Nanobody substitutions against an LmbE family protein

The target, an LmbE family protein from Actinomycetes: MAAQLLPIPTDWQTALVLVAHPDDPEYGMAAAVARWTGEGRRVVYALASSGERGIEGLSPAECGPLREAEQRASASIVGVDEVEFWGFPDSDIRNVPELRAKIAETVERFRPQVIVSLFGGPEWAPGMPNQRDHMEFAAAVLDAYDALESPPPWLFENGPAATHGVDVEDQIDTAVHALAAHDRYLSVLDPDTPVLDQARAQIEMATAPRTDDPHGHVAGFELKRGHTG

The starting binder, a 118-residue nanobody: EVQLVESGGGLVQPGGSLRLSCAASGYTIGISTMGWYRQAPGKGREFVAAISEDGSTKYADSVKGRFTISRDNSKNTVYLQMNSLRAEDTAVYYCAANRDLRGGLPYWGQGTQVTVSS

In silico complex, binder last:
Amino acid sequence: MAAQLLPIPTDWQTALVLVAHPDDPEYGMAAAVARWTGEGRRVVYALASSGERGIEGLSPAECGPLREAEQRASASIVGVDEVEFWGFPDSDIRNVPELRAKIAETVERFRPQVIVSLFGGPEWAPGMPNQRDHMEFAAAVLDAYDALESPPPWLFENGPAATHGVDVEDQIDTAVHALAAHDRYLSVLDPDTPVLDQARAQIEMATAPRTDDPHGHVAGFELKRGHTG
Amino acid sequence: EVQLVESGGGLVQPGGSLRLSCAASGYTIGISTMGWYRQAPGKGREFVAAISEDGSTKYADSVKGRFTISRDNSKNTVYLQMNSLRAEDTAVYYCAANRDLRGGLPYWGQGTQVTVSS
């Protein structure tokens, strides 16, 4: 069964989503999160930064709290009640001991079975580069995981080399609204397109059926650590 | 509904030129990296060219100096100018989109056939 995605393991209760900036969960993960919380599972978001440099025309002091509020509104839409912001600097996230220690402490506090994090490779496809904050953060997650005495059974990244999938056909509309909750951010990003239309386009692109997957809309994840059982 | 629609393919003699267009609807091309890829019969899909949101470009070695990627944000369209065409350029050409910001897998158009033959 080459190229067919494996289903995400089902014998777990708590997932920890580790990302760098507000809206990171929404582009590729939030549809799966909505499914998981709808199944009665606990999902926690932890963000390295508040995205405080992400809106032109706003100071970091103005932008950070605004984007934190947008992320909390988004999280509520997909059933996530617990959202942390760690205060590492937006646009300058680096794989340093302080970040790795924060990741380890957070993993030990929530004791998840599943970690979901960012794609950390250099390109999504040839000619389509990944951003430095994401590469640095993903490397820190892997390094912190590898240093744990009792690591969670599974660590996934949401990236182009997916090994596992979640059927999200019924969660598309929820994921669209979760991304659209980043209202001020998206309205500045593309001022000529209504925020909901922007969100729908991005979720359609992120969940489009794959030619190598017989299922409909799927959120894809690459297993980076642990085993398929 | 997001659509990427390629056009401008066809039959051309070696040494000839074609201009491919990729018109986007339901999606704003100016905020993303756009690319052209191609697939010849029996081969994998290969990278041709990309243009980022800031206008910088990247090309596969096999097409450098012959192909030019460009875009017109007012028409929401990406172009591939192909000059000095060779038989080995024969393929289905695909437009692709992927936002630098968290887009996941590239989103593909349906493709347009280019055939270089005498």

The target site includes acidic D23 and D24, aromatic Y27, a loop from E123 to Q131, and a largely helical stretch around M205. All structures, gains and losses here are computational estimates, with none measured. Numbering is sequential along each chain, not an antibody scheme. Substitutions are always in the binder, and each variant is made from and compared with the best design so far.

Problem. In CDR3, L105 rests on target P160 and P106 on target M128. Evaluate L105H/P106L: is the predicted binder better, worse or equivalent?

Solution. Far worse, with no reliable docked structure. Losing proline's rigidity or adding a polar ring may disturb the loop, but the two effects cannot be separated.

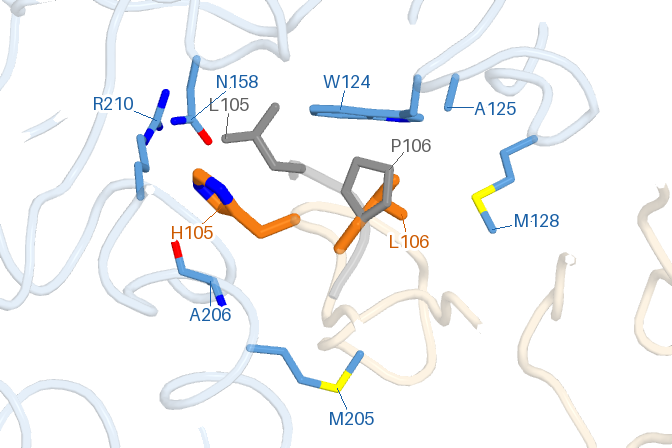
L105H/P106L overlaid near target M128 and M205, with old side chains gray, new ones orange and target residues blue. Throughout, dashed lines are the polar contacts of just the one model drawn; some don't hold up in repeat predictions, and the text doesn't count them.

Problem. In CDR1, I31 grazes target L189 and D190, and T33 grazes target G127 and M128. Is I31E/T33L predicted to weaken or strengthen binding?

Solution. It weakens it greatly, leaving the placement uncertain. A glutamate near target D190 may be repelled.

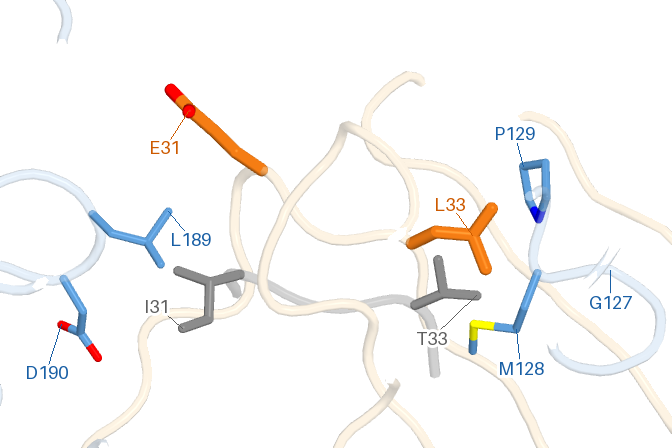
I31E/T33L with target M128, L189 and D190.

Problem. In CDR1, binder Y27 lies against target M205, and G35 skims target M128. Does predicted binding survive Y27G/G35D intact?

Solution. No, it falls sharply, and no convincing complex forms. Removing the ring and putting an acid beside a methionine are both plausible costs.

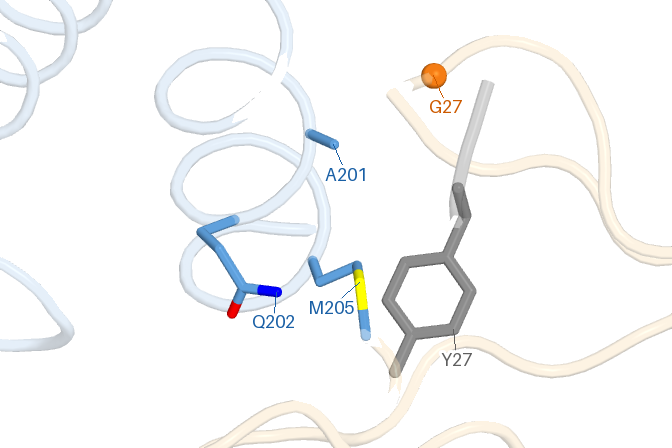
Binder Y27G with target A201, Q202 and M205.

Problem. K58 in CDR2 forms a salt bridge with target E123, and L101 in CDR3 brushes target Q131. Does K58L/L101Y favour or disfavour predicted binding?

Solution. It strongly disfavours it, and the docking becomes unreliable. Leucine cannot keep the salt bridge, and tyrosine may be too bulky.

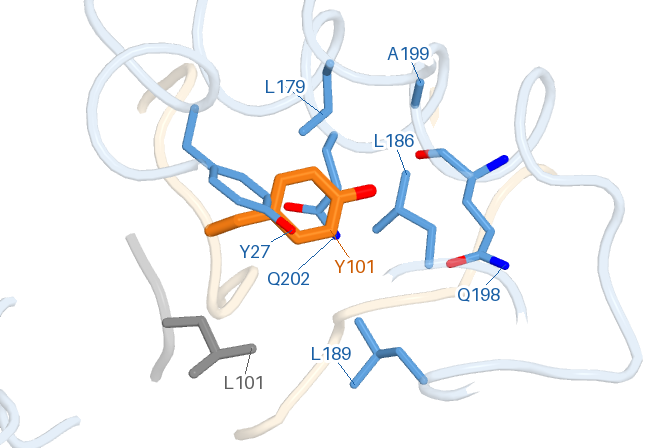
L101Y with target Y27, L189 and Q202.

Problem. A50 in CDR2 grazes target G127, while R102 hydrogen-bonds to target H21 and pairs with D23 and D24. Evaluate A50V/R102Q: better, worse or equivalent in the model?

Solution. Far worse, without a settled binding position. Neutral glutamine probably serves the two acids poorly, though valine could contribute.

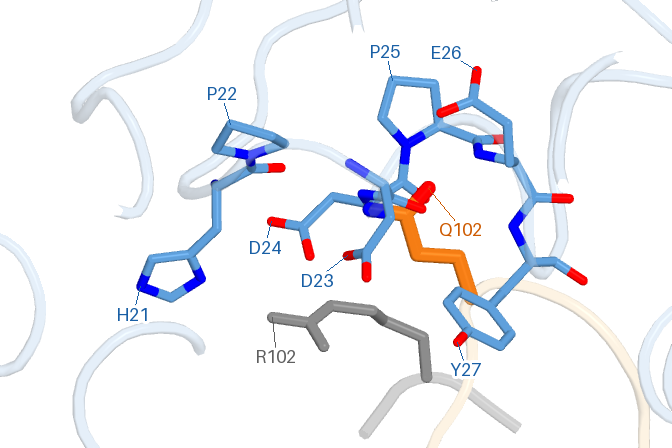
R102Q with target H21, D23 and D24.

Problem. G35 skims target M128, and Y107 in CDR3 rests on target M205. Should G35R/Y107F weaken or strengthen predicted binding?

Solution. It weakens it. F107 keeps the methionine contact, and R35 meets target M128 and hydrogen-bonds to the G127 backbone. However, framework F47 loses target P126, so arginine may be nudging that loop aside.

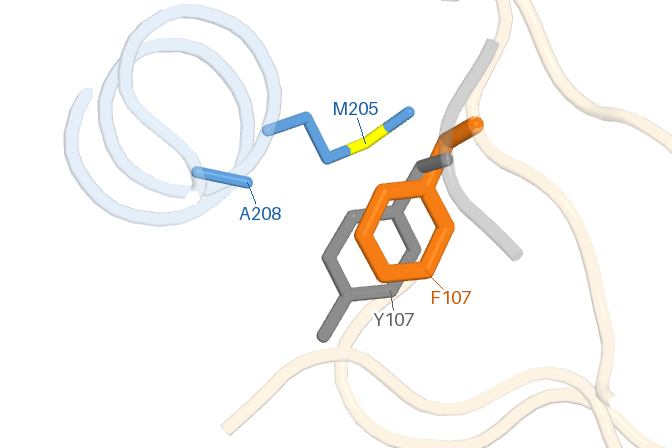
Y107F with target M205 and A208.

Problem. T28 in CDR1 hydrogen-bonds to target D190 and T193, and P106 leans on target M128. Does modelled binding survive T28N/P106W intact?

Solution. No, it drops steeply, with no dependable complex. Tryptophan may crowd the target loop, and asparagine may miss threonine's hydrogen bonds.

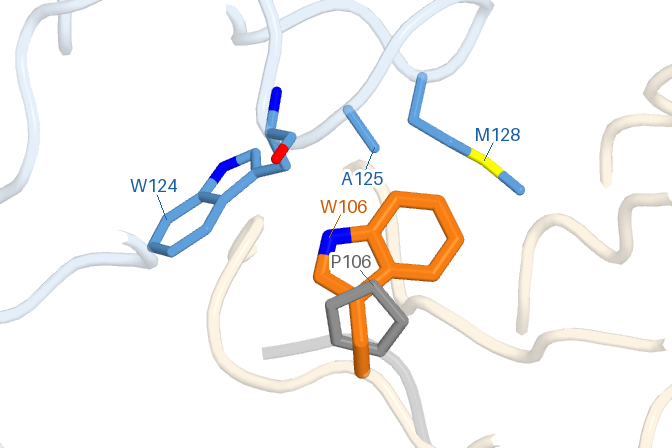
P106W with target W124, A125 and M128.

Problem. L101 brushes target Q131, and R102 engages target H21, D23 and D24. Does L101A/R102K favour or disfavour computed binding?

Solution. It favours it, and both substitutions are carried forward. K102 keeps both salt bridges without the H21 hydrogen bond, and A101 still brushes Q131. Smaller side chains may seat the charge more easily, though the contacts show no clear gain.

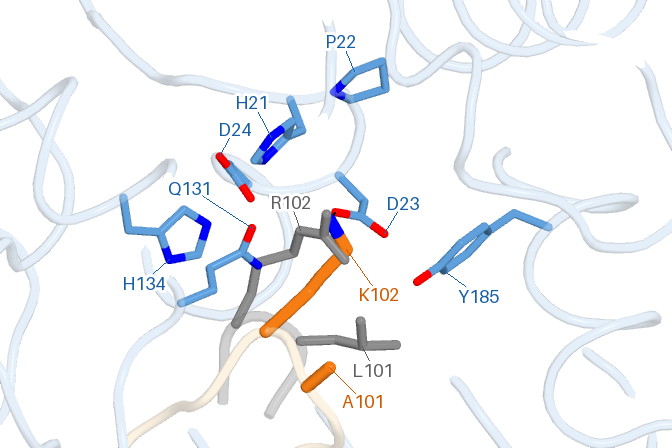
L101A/R102K with target D23, D24 and Q131.

Problem. K102 pairs with target D23 and D24, and G104 grazes target W124. Evaluate K102M/G104F: better, worse or equivalent as predicted?

Solution. Worse. M102 contacts target D23, Y27 and Y185, and F104 meets target Y27 and A206. The added packing apparently fails to repay the lost salt bridges or glycine's flexibility.

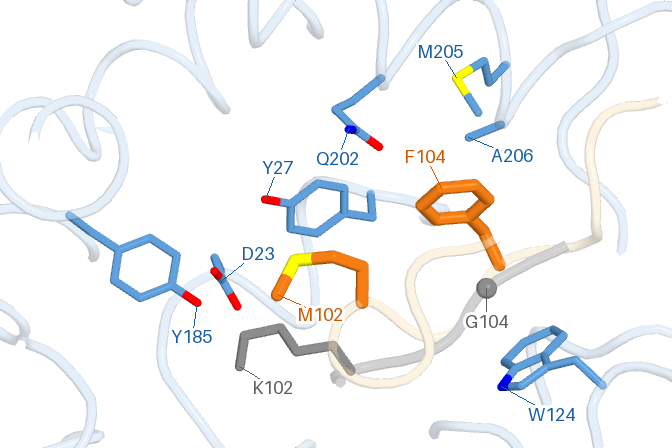
K102M/G104F with target D23, Y27, Y185 and A206.

Problem. E53 in CDR2 has no lasting target contact, and G103 skims target W124. Is E53R/G103Y expected to weaken or strengthen binding?

Solution. It strengthens it, and this becomes the best design so far. Y103 settles against target Y27 and A206, R53 grazes target L189, and the A101 backbone hydrogen-bonds to target Q131. Ring packing may help, as may a positive charge in the vicinity of target D190.

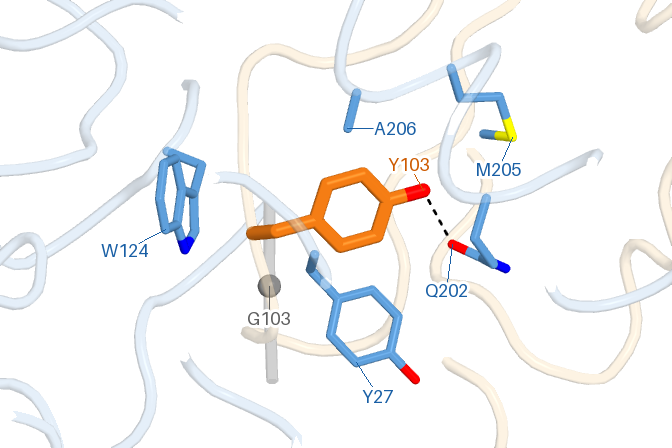
G103Y with target Y27, W124 and A206.

Problem. G26 in CDR1 grazes target A201. In CDR3, N98 contacts target M128, P106 target A125 and M128, and Y107 target M205 and A208. Does predicted binding survive G26D/N98E/P106S/Y107R intact?

Solution. No, it weakens greatly, and the model cannot place the binder with confidence. Three new charges and a hydroxyl probably suit these mostly nonpolar partners badly.

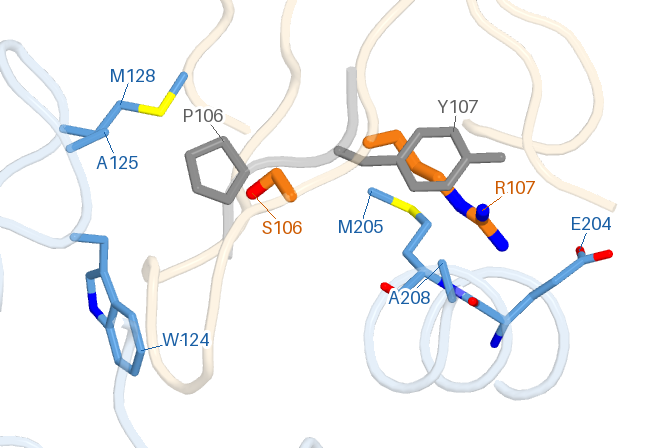
P106S/Y107R with target A125, M128, M205 and A208.

Problem. N98 contacts target M128, Y103 target Y27 and A206, L105 target P160 and R210, and P106 target A125 and M128. Does N98K/Y103G/L105Q/P106V favour or disfavour predicted binding?

Solution. It favours it, and all four are kept, returning position 103 to glycine. K98 and V106 both lie against target W124 and M128. Q105 hydrogen-bonds to the backbone of target M205 and A208 and rests on A206. The G104 backbone bonds to target N158, while A101 loses its bond to Q131. The new contacts seem to outweigh the lost ring, though no substitution can be credited alone.

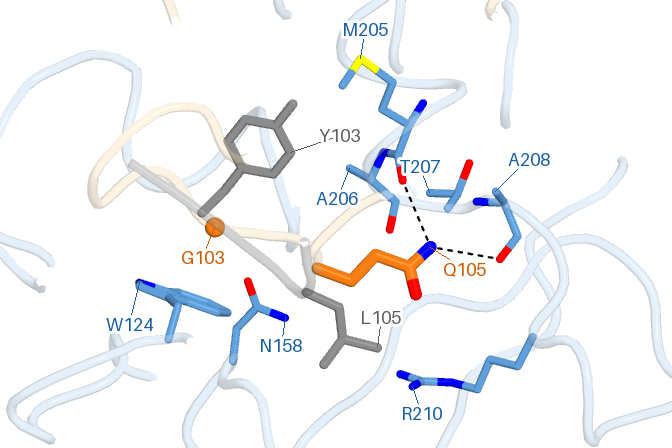
Y103G/L105Q with target W124, N158, M205 and A208.

Problem. K102 pairs with target D23 and lies on target Y27, while Q105 bonds to the backbone of target M205 and A208. Evaluate K102L/Q105S: better, worse or equivalent by prediction?

Solution. Far worse. L102 keeps only the Y27 contact, and S105 merely grazes its neighbours. A101 and G104 also lose contacts, suggesting that the loop loosens without its two polar anchors.

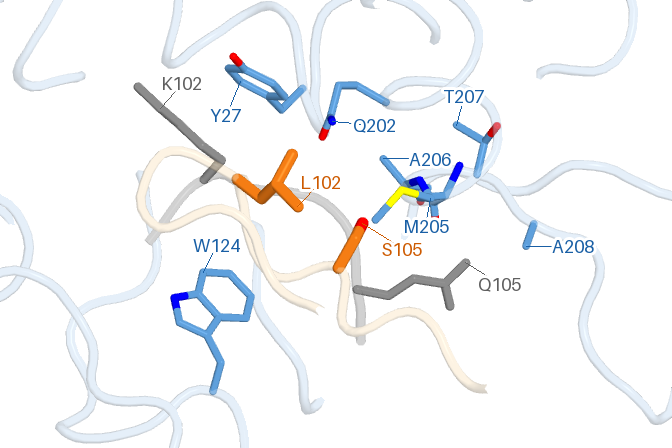
K102L/Q105S with target Y27, M205 and A208.

Problem. Binder Y27 rests on target M205. R99 hydrogen-bonds to the target's own Y27 and lies along its L189 and Q202. Does Y27M/R99V weaken or strengthen modelled binding?

Solution. It weakens it. M27 still meets M205, but V99 retains only Q202. Valine's short reach and inability to replace the hydrogen bond are likely costs.

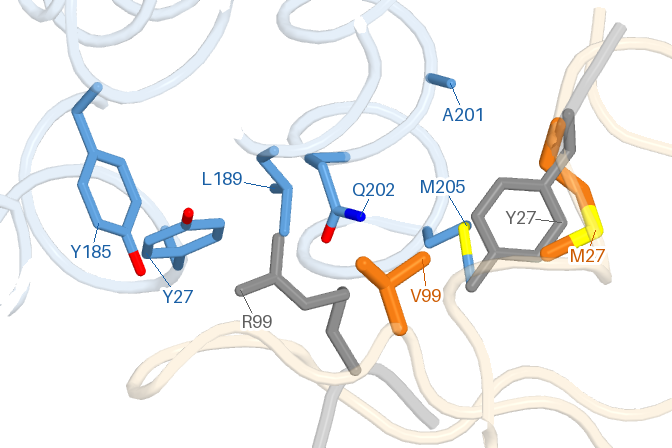
Binder Y27M/R99V with target Y27, L189, Q202 and M205.

Problem. I31 contacts target L189, G35 skims target M128, R99 engages target Y27, L189 and Q202, and the G104 backbone bonds to target N158. Does computed binding survive I31T/G35S/R99Q/G104Q intact?

Solution. No, it declines sharply, with no trustworthy arrangement. Shortening two contacting side chains while filling two glycine positions offers several possible causes.

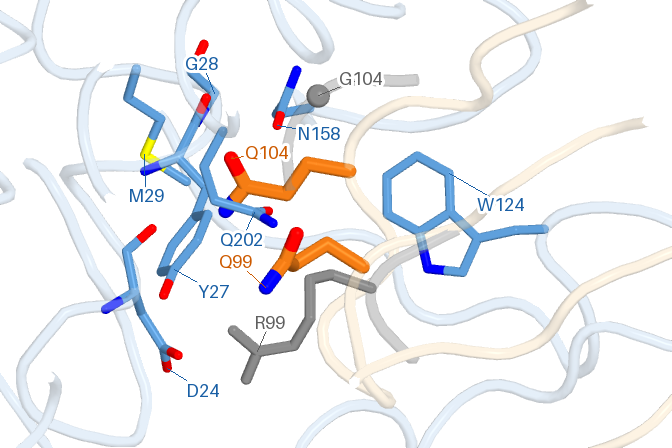
R99Q/G104Q with target Y27, N158 and Q202.

Problem. D100 grazes target W124 and P129, and G103 sits lightly among target Y27, G28, W124, N158 and A206. Does D100R/G103A favour or disfavour predicted binding?

Solution. It strongly disfavours it, leaving the docking in doubt. Position 103 accepted tyrosine earlier, so size alone is a weak explanation. The remodelled loop may now need glycine, or the charge reversal may disrupt it.

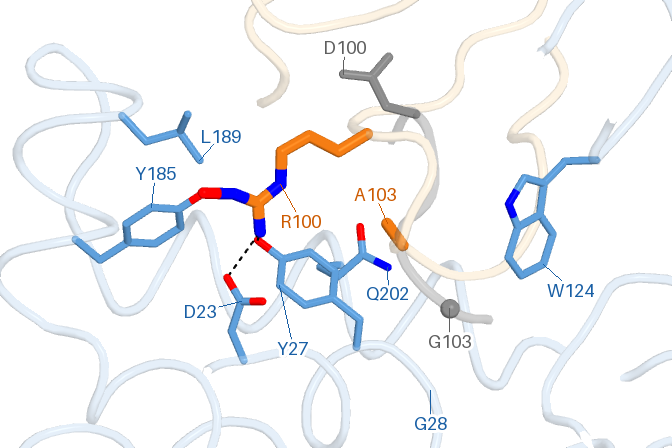
D100R/G103A with target Y27, G28 and W124.

Problem. D100 grazes target W124 and P129, and A101 nestles against target N130 and Q131. Evaluate D100Y/A101H: is the predicted binder better, worse or equivalent?

Solution. Far worse. Y100 finds no lasting partner, and H101 only brushes target Q131, Y185 and L189. The G104 bond to target N158 and the Q105 bond to target M205 disappear, suggesting that the rings displace CDR3.

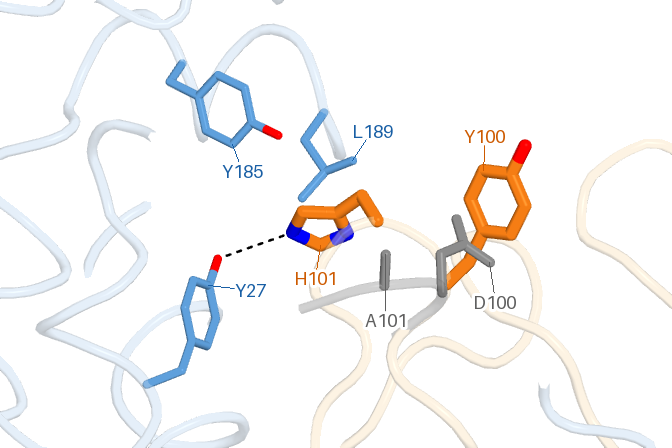
D100Y/A101H with target Y27, Y185 and L189.

The best design overall carries E53R/N98K/L101A/R102K/L105Q/P106V. It is predicted to bind far better than the starting design, with a confidently modelled interface.

Its sequence: EVQLVESGGGLVQPGGSLRLSCAASGYTIGISTMGWYRQAPGKGREFVAAISRDGSTKYADSVKGRFTISRDNSKNTVYLQMNSLRAEDTAVYYCAAKRDAKGGQVYWGQGTQVTVSS

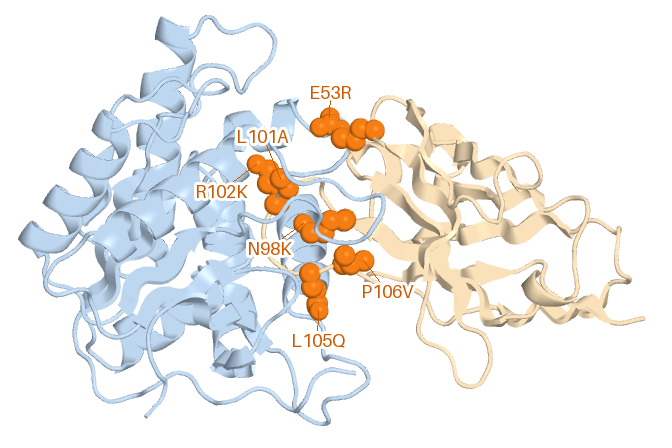
The whole final complex, with the target pale blue, the binder pale orange and side chains that differ from the start as orange spheres.

The predictions favour a CDR3 held by a positive charge at 102, facing target D23, and a glutamine at 105, long enough to reach the backbone of target M205 and A208. They also favour long R99 along target Y27, L189 and Q202, small A101, glycine at 104, and K98 and V106 against target W124 and M128. Around these, binder Y27 and Y107 cover target M205, T28 bonds to target D190, K58 pairs with target E123, and framework Y37 and F47 hold the target's P126 loop.

Since substitutions always came in groups, these preferences are inferences. The predictions argue against a neutral residue at 102, shorter side chains at 99, rings at 101, and replacing G35, D100 or G104. Extra packing at the price of a salt bridge or a backbone hydrogen bond is generally a poor predicted trade against this target.